# Substitutions in an antibody Fv against an HTH arsR-type domain-containing protein

The target is an HTH arsR-type domain-containing protein from Gammaproteobacteria.

Target sequence: MDSIESAKVLKELGHPERLRVFQELSDVGLEGITVGELRDRLKLNGSTLSNYLSNLVAVNLVVQVREGKSIRCTANYDTFDAAFDYIRRNCGKCPATY

Starting Fv, with heavy (HC) and light (LC) chains each numbered sequentially: VH: EVQLVESGGGLVKPGGSLKLSCAASGFTFSDYYMSWVRQTPEKRLEWVAMIGRYQGLTYYPDSVKGRFTISRDNAKNTLYLQMSSLRSEDTAMYYCARTTFDRFFDYWGQGTLVTVSS VL: DIQMTQSPASQSASLGESVTITCLASQTINNYLAWYQQKPGKSPQLLIYAASNLADGVPSRFSGSGSGTKFSFKISSLQAEDFVSYYCQQSYSEHITFGGGTKLEIK

The predicted pose of the binder on its target:
């Protein structure tokens, strides 16, 4: 991941409600959660959540899979890792751990 | 006990194709990046592919990019390497390696030998 | 790509002695460096990660140091099983690279 890609990812996470969406998906884990269930947990209206998810999907922070009439969302930990990895490796005071 | 077992190596002619598999056990496979690392007859170690835990993030050196494809099936705890357009310099022992967050290789399989020769 | 220059390529020593192996990176890699041991006919094994941390189960006679571009790996009080091959590896860039290896031989 280069600096341009990393900046786009960080820009989308820099919104408080999109960060909340990503955090909820991260807590659910790799099994994911449907858009309907996510909406109910976050107490968001459908159009607002749809817009946030669209932004997160555009930078590959969220992956969506259709399950009949439902859409299952998962957090893409690889994209998250790669964006923060770029920052850590370009920080002279941020050493490797494991 | 962490175990990684490679298979699918063999003799292939230049320009041919081969698919390697690595069966993983003893750890939560989907929590780890995975890599293929090869050792040439001259005993040089060369990283050849890495895949993230989840969808679509793959990494290759220029020497194999466009010819090799790493993939994984988390439901089967299996890592794959599809090799095509094989060359004599691809002759090596191919190791499956568990990859830590900071990309150290903390567990290795026993390897599977690939020989590319006419 | 980041080139790792490992030296020496070969080293002779006696039991009980100490040896030092060096890796030089072509650019800074901070502490993103590992050391591996490989016994004949076996796969490599991680000895040291993040330049200086011993992997689990690795004897304390093994140590690593350095940051930036110059790294050292030391074996104190050499034992018979230590006369095998050693490799360094950087993980700073997405294009992972290894040093050329050092074969340690008994005098």
């Amino acid at each position: 991941m280069d600096s341009i890609e990393s900046a786009k990812v960080l820009k989308e996470l820099g919104h408080p409600e999109r960060l909340r969406v990503f955090q909820e998906l991260s807590d659910v884990g790799l099994e994911g959660i449907t858009v309907g269930e996510l909406r109910d947990r976050l107490k968001l209206n459908g159009s607002t959540l749809s817009n946030y998810l669209s932004n997160l999907v555009a930078v590959n922070l969220v992956v969506q899979v259709r399950e009949g009439k439902s859409i299952r969302c998962t957090a893409n930990y690889d994209t998250f890792d790669a964006a923060f990895d770029y920052i850590r490796r370009n920080c002279g005071k941020c050493p490797a751990t494991y | 006990e962490v175990q990684l077992v490679e298979s699918g190596g063999g003799l292939v002619k230049p320009g041919g194709s081969l698919k390697l598999s690595c069966a993983a056990s003893g750890f939560t496979f989907s929590d780890y990046y995975m890599s293929w690392v090869r050792q040439t007859p001259e005993k040089r170690l060369e990283w050849v592919a890495m895949i993230g835990r989840y969808q679509g993030l793959t990494y290759y050196p220029d020497s194999v990019k466009g010819r090799f494809t790493i993939s994984r099936d988390n439901a089967k705890n299996t890592l794959y390497l599809q090799m095509s357009s094989l060359r004599s310099e691809d002759t090596a022992m191919y190791y499956c390696a568990r990859t830590t967050f900071d990309r150290f290789f903390d567990y290795w399989g026993q390897g599977t030998l690939v020989t590319v020769s006419s | 790509d980041i080139q790792m220059t490992q030296s020496p390529a070969s080293q002779s020593a006696s039991l009980g002695e100490s040896v030092t192996i060096t890796c030089l990176a072509s650019q800074t890699i901070n502490n993103y460096l590992a050391w591996y041991q490989q016994k004949p006919g076996k796969s490599p094994q991680l000895l040291i990660y993040a330049a200086s941390n011993l992997a689990d189960g690795v004897p304390s006679r093994f140590s690593g140091s350095g940051s930036g571009t110059k790294f050292s790996f030391k074996i104190s009080s050499l034992q018979a099983e230590d006369f095998v091959s050693y490799y360094c590896q950087q993980s700073y860039s997405e294009h992972i690279t290894f040093g050329g290896g050092t074969k340690l031989e008994i005098k």

Nothing here comes from experiment; the structures and binding effects are all computational predictions.

## Step 1: HC G52D, HC Q55S and HC D102Y

This combination ranks lower than the starting Fv, which remains the parent sequence. HC D102 normally forms a salt bridge with target R88 and hydrogen bonds with T97 and Y98, while HC Q55 rests against target V63. HC G52 lies beside target D78, where another carboxylate could be repelled. The variant cannot be placed reliably, so the cause stays open.

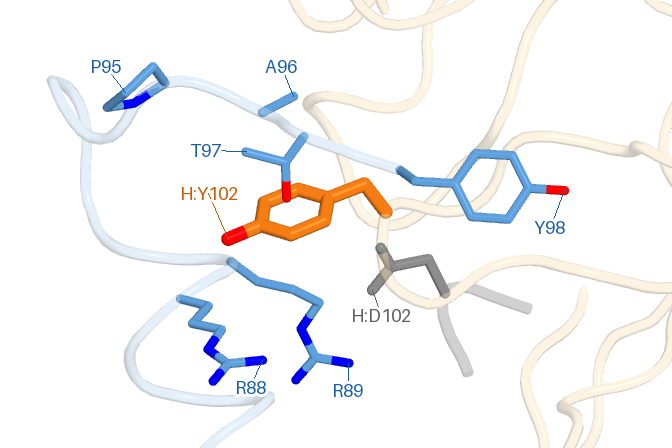
HC D102Y near target R88, R89 and P95 to Y98, with the old side chain gray, the new one orange and target residues blue. Each close-up shows one of several predicted models, with close polar atoms joined by dashes; the text counts only contacts that most of the models share.

## Step 2: HC D106Y and LC Y92E

The pair is predicted to destabilize the complex and is dropped. In the parent, HC D106 hydrogen bonds to target Y98, and LC Y92 lies against target R89. Glutamate might seem a natural partner for that arginine, but it gives up the aromatic surface. No dependable binding geometry emerges to test that explanation.

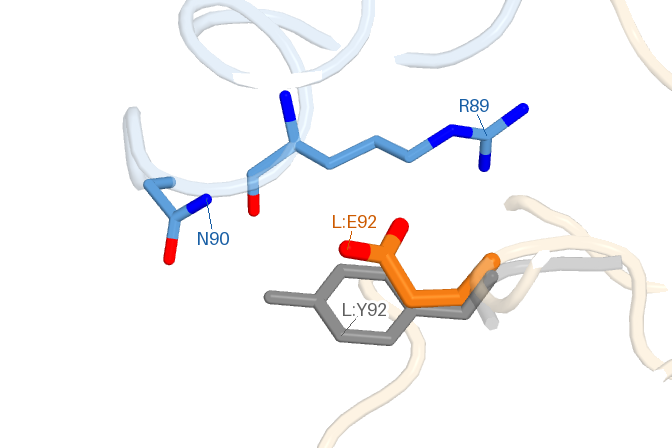
LC Y92E near target R89 and N90, with the variant superimposed on the earlier design's pose.

## Step 3: HC L57F, HC F101H and LC Y92F

Together these rank higher and become the new parent sequence. HC L57 touches only target D78, whereas phenylalanine also reaches T79 and A82. At HC 101, packing against target D81 and R88 gives way to hydrogen bonds with D85 and R88, a reasonable fit for this charged helix. LC F92 stays against target R89 despite losing a hydrogen bond, suggesting that the hydroxyl is dispensable. Any of these could contribute to the gain.

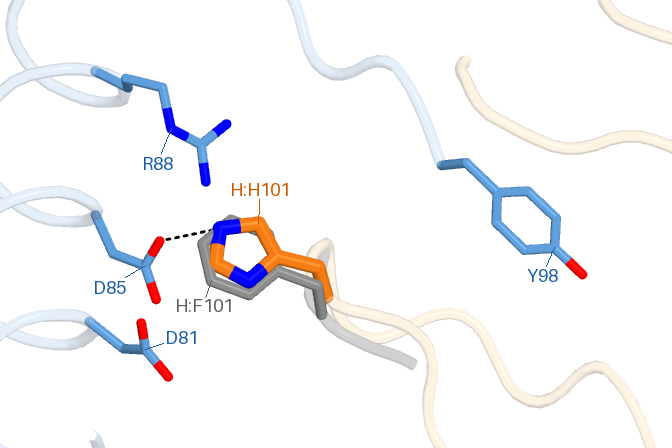
HC F101H with target D81, D85, R88 and Y98.

## Step 4: HC F104Y and LC E94D

These conservative substitutions rank lower, and the parent stands. HC F104 contacts both A96 and Y98 in the target's tail, but tyrosine keeps only Y98. The shorter LC D94 loses glutamate's hydrogen bond to the target M1 backbone, and HC D102 loses one to the Y98 backbone. The added hydroxyl may disturb a close fit, though its effect is not isolated.

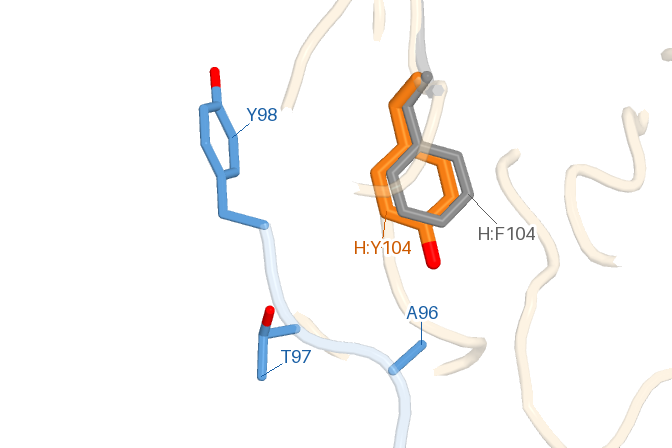
HC F104Y beside target A96, T97 and Y98.

## Step 5: HC G52L and HC R103G

This pair is predicted to stabilize the complex, and both substitutions are carried forward. Where glycine only grazes target D78, HC L52 fills space against D78 and A82. Removing HC R103 sacrifices a salt bridge with target D85, but also takes a positive charge away from target R89.

HC Y33 now hydrogen bonds to target D85, and HC Q55 leaves V63 to bond with the backbone of A75 and Y77. Better packing and less repulsion are both plausible explanations.

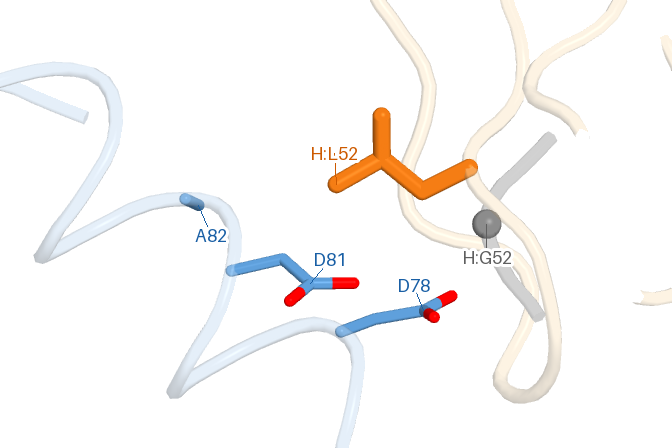
HC G52L next to target D78, D81 and A82.

## Step 6: HC Y33R, HC F104V and LC Y32V

The variant ranks far lower and is discarded. It removes aromatic residues that serve different sites: HC Y33 bonds to target D85, HC F104 contacts A96 and Y98, and LC Y32 contacts R89 and A96. Arginine could in principle pair with D85, but the valines probably cannot cover the same surface as the rings. The variant's placement is too uncertain to confirm either idea.

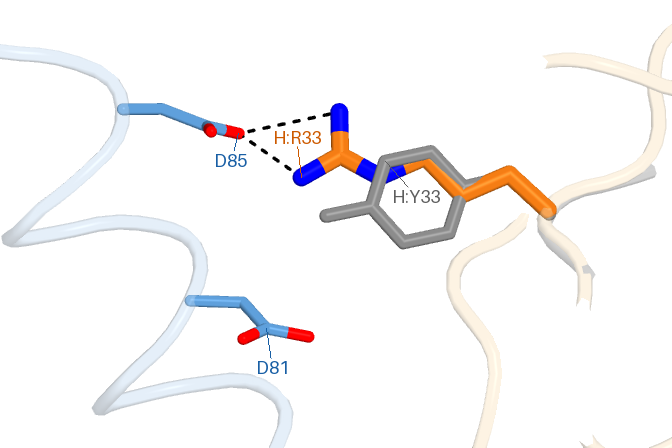
HC Y33R near target D81 and D85.

## Step 7: HC L52W, HC T100Y and HC D102L

A large destabilization is predicted, so the parent is kept. HC T100 and D102 both hydrogen bond to the backbone of the target's tail, and D102 also pairs with target R88. Leucine has no polar side chain to do that work, while the larger rings at HC 52 and 100 may crowd occupied sites. These are inferences from the parent, as the variant has no trustworthy pose.

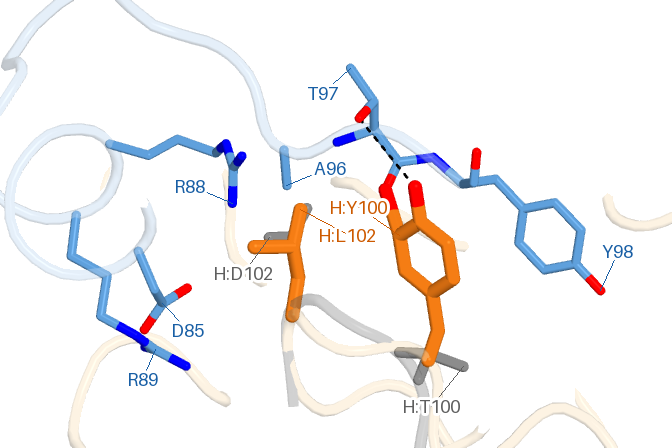
HC D102L and HC T100Y with target D85, R88, R89 and A96 to Y98.

## Step 8: HC L52F, HC H101F and LC N31I

These rank much lower and are not retained. HC F52 adds target D81 to leucine's contacts, and HC F101 makes a backbone hydrogen bond to target R89, where histidine by now has only glancing contacts. However, LC I31 loses asparagine's packing against target P95 and A96 and its bond to the A96 backbone. HC Q55 also lets go of target A75 to Y77. The losses apparently outweigh the additions.

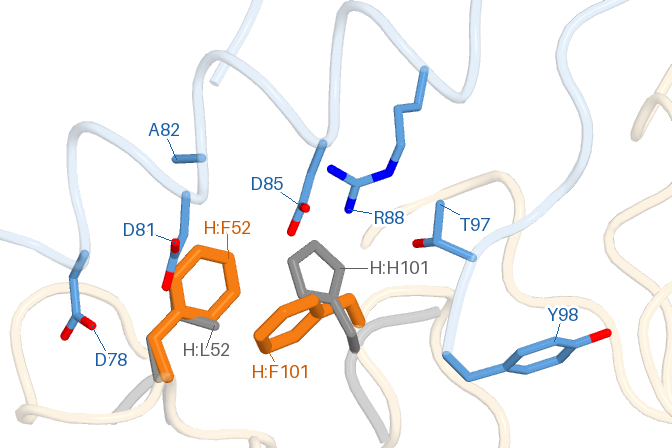
HC L52F and HC H101F with target D78, D81, A82, D85, R88, T97 and Y98.

## Step 9: HC G103T, LC Y32N and LC E94D

The prediction is a strongly destabilized complex, leaving the parent unchanged. LC D94 keeps the bond to target M1 and gains a salt bridge with R89, but HC T103 finds no consistent partner. LC N32 replaces tyrosine's packing against target R89 and A96 with a bond to the R89 backbone, and HC Q55 again releases A75 to Y77. As in step 6, losing the LC Y32 ring is a possible cause.

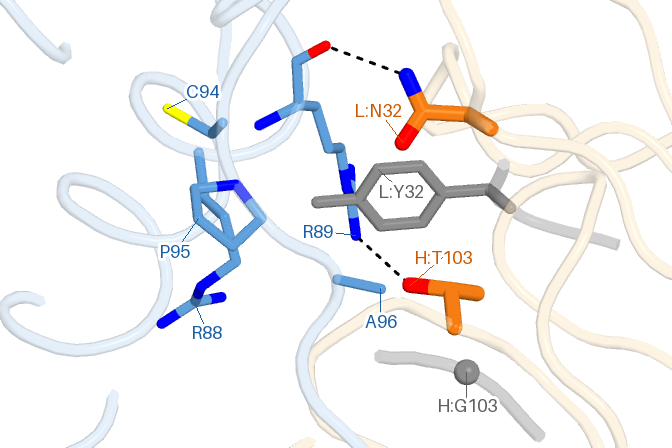
LC Y32N and HC G103T near target R88, R89 and C94 to A96.

## Step 10: HC R53L and LC F92W

This pair falls far below the parent in rank and is set aside. HC R53 forms a salt bridge with target D81, which leucine cannot reproduce. Tryptophan at LC 92 stays aromatic but needs more room beside target R89. With the binding mode unresolved, lost charge pairing and crowding cannot be told apart.

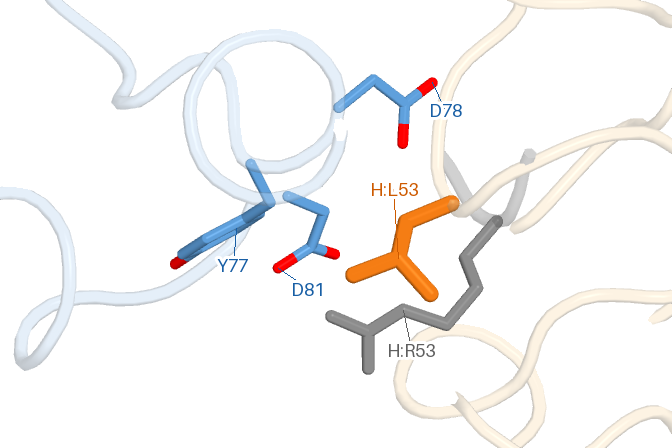
HC R53L beside target Y77, D78 and D81.

## Step 11: HC D106Y and LC S91N

These substitutions are predicted to destabilize the complex substantially, and neither is kept. HC Y106 still touches target Y98 but lacks aspartate's hydrogen bond to it, and HC T100 loses its bond to the Y98 backbone. LC N91 preserves serine's backbone bond to target R89. Together with step 2, this suggests that Y98 is better served by aspartate than by another ring, although D106Y is never tested alone.

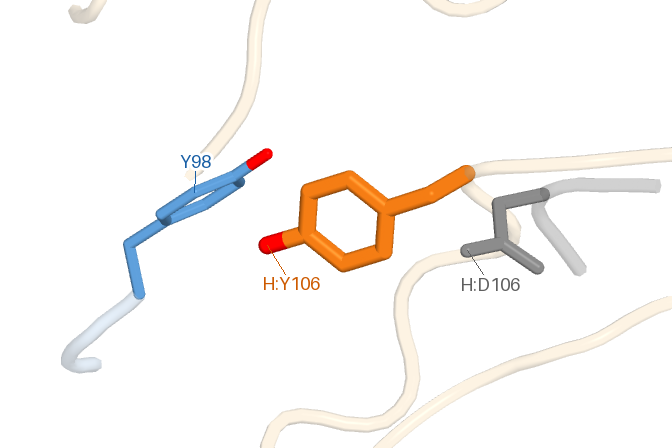
HC D106Y next to target Y98.

## Step 12: HC G56A, LC N31H and LC E94R

The set ranks far lower, so the parent carries on. HC A56 keeps glycine's backbone bond to target D78 and adds packing. LC H31 hydrogen bonds to the target C94 backbone instead of A96 and loses P95. LC R94 exchanges the M1 bond for a salt bridge with target D85, but sits close to R89, repeating the charge pattern removed in step 5. That repulsion may contribute, as may the loss of HC Q55's contacts with target A75 to Y77.

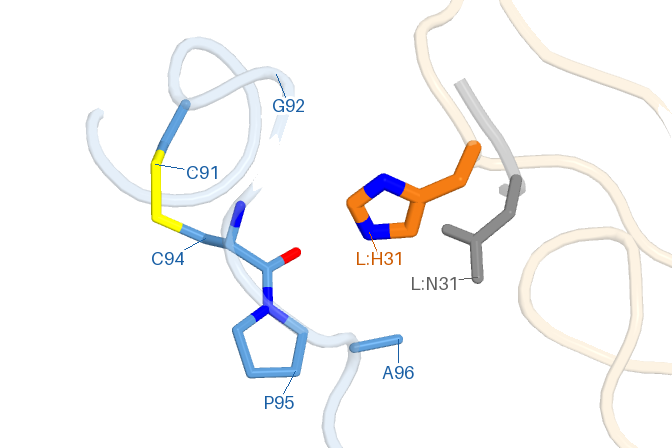
LC N31H with target C91, G92 and C94 to A96.

## Step 13: HC F57T, HC D102L and LC Y49S

A sharp drop in predicted stability keeps these out of the parent sequence. HC D102 and the framework residue LC Y49 both hold target T97 and Y98, so the substitutions probably strip polar and aromatic support from the tail at once. Threonine also offers less surface to the target helix than HC F57. As with the other D102 replacements, the model settles on no clear arrangement.

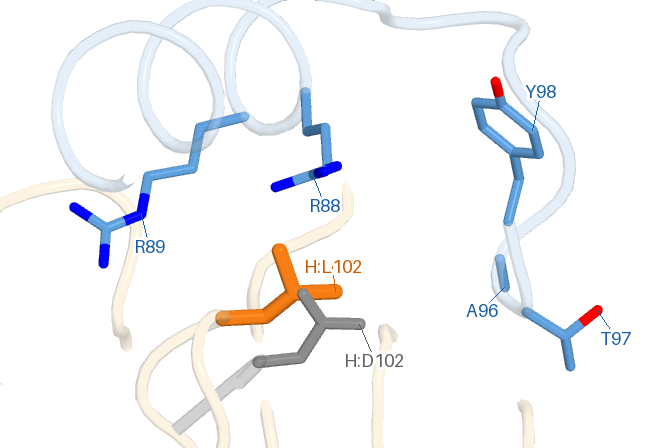
HC D102L near target R88, R89 and A96 to Y98.

## Step 14: HC Y59D, HC G103F and LC N30P

This variant also ranks far lower and is dropped. The original residues make only marginal contact: HC Y59 with target M1 and A82, and HC G103 and LC N30 with R89. Those contacts do not explain the result, and the variant's pose is uncertain. Replacing glycine or introducing proline could alter loop shape.

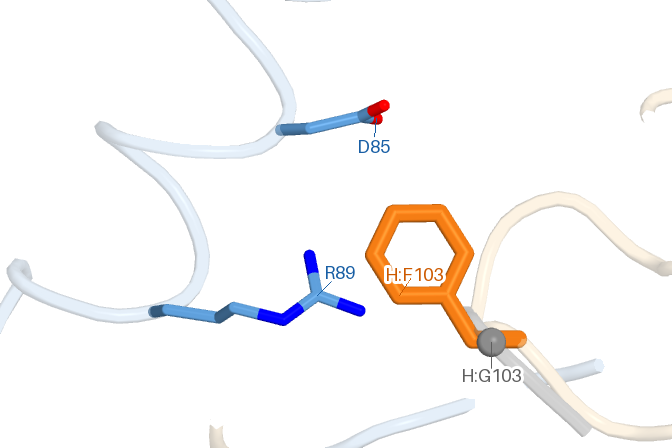
HC G103F near target D85 and R89.

## Step 15: HC F104L and LC N30D

The pair ranks lower, and the parent is retained. Like tyrosine in step 4, HC L104 keeps target Y98 but loses A96, and HC T100 loses its hold on Y98 as well. LC D30, like asparagine, only brushes target R89 and forms no salt bridge. Phenylalanine's shape seems to matter at HC 104, beyond simple hydrophobicity.

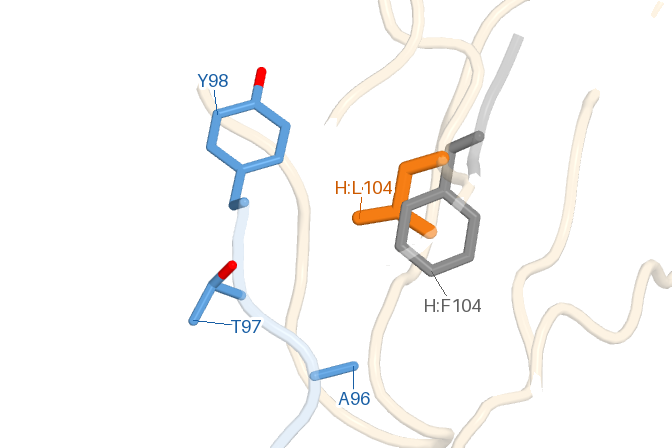
HC F104L beside target A96, T97 and Y98.

## Step 16: HC F57L, HC T58A and LC E94D

These are predicted to stabilize the complex and are adopted. HC 57 returns to leucine, keeping target D78 while giving up T79 and A82, so the ring from step 3 appears unnecessary here. Neither residue at HC 58 makes steady target contact. LC D94 keeps the M1 backbone bond and adds a salt bridge with target R89, while HC Y59 gains a bond to the M1 backbone.

The salt bridge is an appealing explanation, but E94D also appears in lower-ranked variants in steps 4 and 9, so any benefit depends on context.

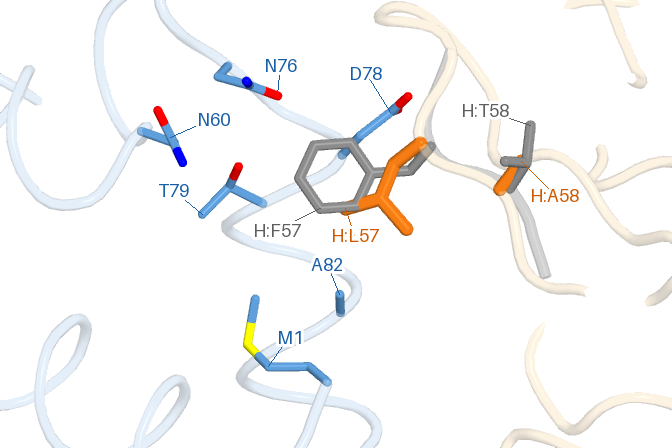
HC F57L and HC T58A with target M1, N60, N76, D78, T79 and A82.

## The resulting design

The step 16 variant is the best overall and ranks far higher than the start, with moderate confidence in its predicted interface. It carries HC G52L, T58A, F101H and R103G, plus LC Y92F and E94D.

Final sequence: VH: EVQLVESGGGLVKPGGSLKLSCAASGFTFSDYYMSWVRQTPEKRLEWVAMILRYQGLAYYPDSVKGRFTISRDNAKNTLYLQMSSLRSEDTAMYYCARTTHDGFFDYWGQGTLVTVSS VL: DIQMTQSPASQSASLGESVTITCLASQTINNYLAWYQQKPGKSPQLLIYAASNLADGVPSRFSGSGSGTKFSFKISSLQAEDFVSYYCQQSFSDHITFGGGTKLEIK

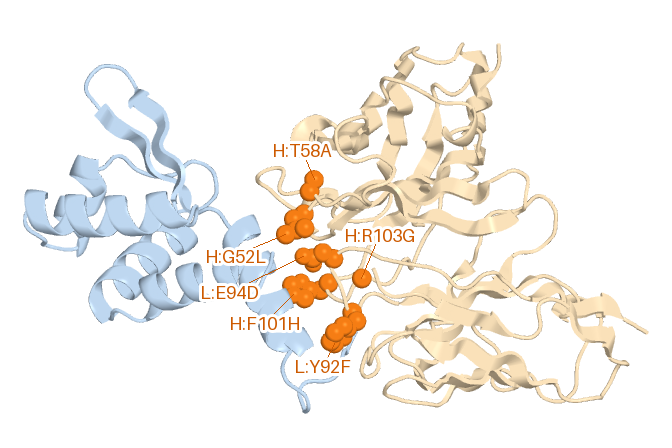
The whole final complex, with the target pale blue, the binder pale orange and side chains that differ from the start as orange spheres.

## What the predictions favor against this target

Every step combines substitutions, so individual preferences are inferred. Along the target helix, the predictions favor leucine at HC 52 against D78 and A82, arginine at HC 53 for D81, and the hydrogen-bonding HC Y33 and H101 for D85. HC 53 to 57 grip target D78 through their backbone, with Q55 also bonding to the A75 and Y77 backbone.

The target's tail, P95 to Y98, appears to need both polar partners and aromatic cover. HC T100, D102 and D106 and LC N31 supply hydrogen bonds, while HC F104, LC Y32 and LC Y49 supply rings. Around target R89, the favored arrangement is phenylalanine at LC 92, aspartate at LC 94 and glycine at HC 103.

The predictions argue against placing positive charge beside target R89, enlarging HC 52 beyond leucine, shrinking the aromatics around the tail or replacing its polar partners with hydrophobic or aromatic residues. Even a new salt bridge can accompany a lower rank when established contacts are lost.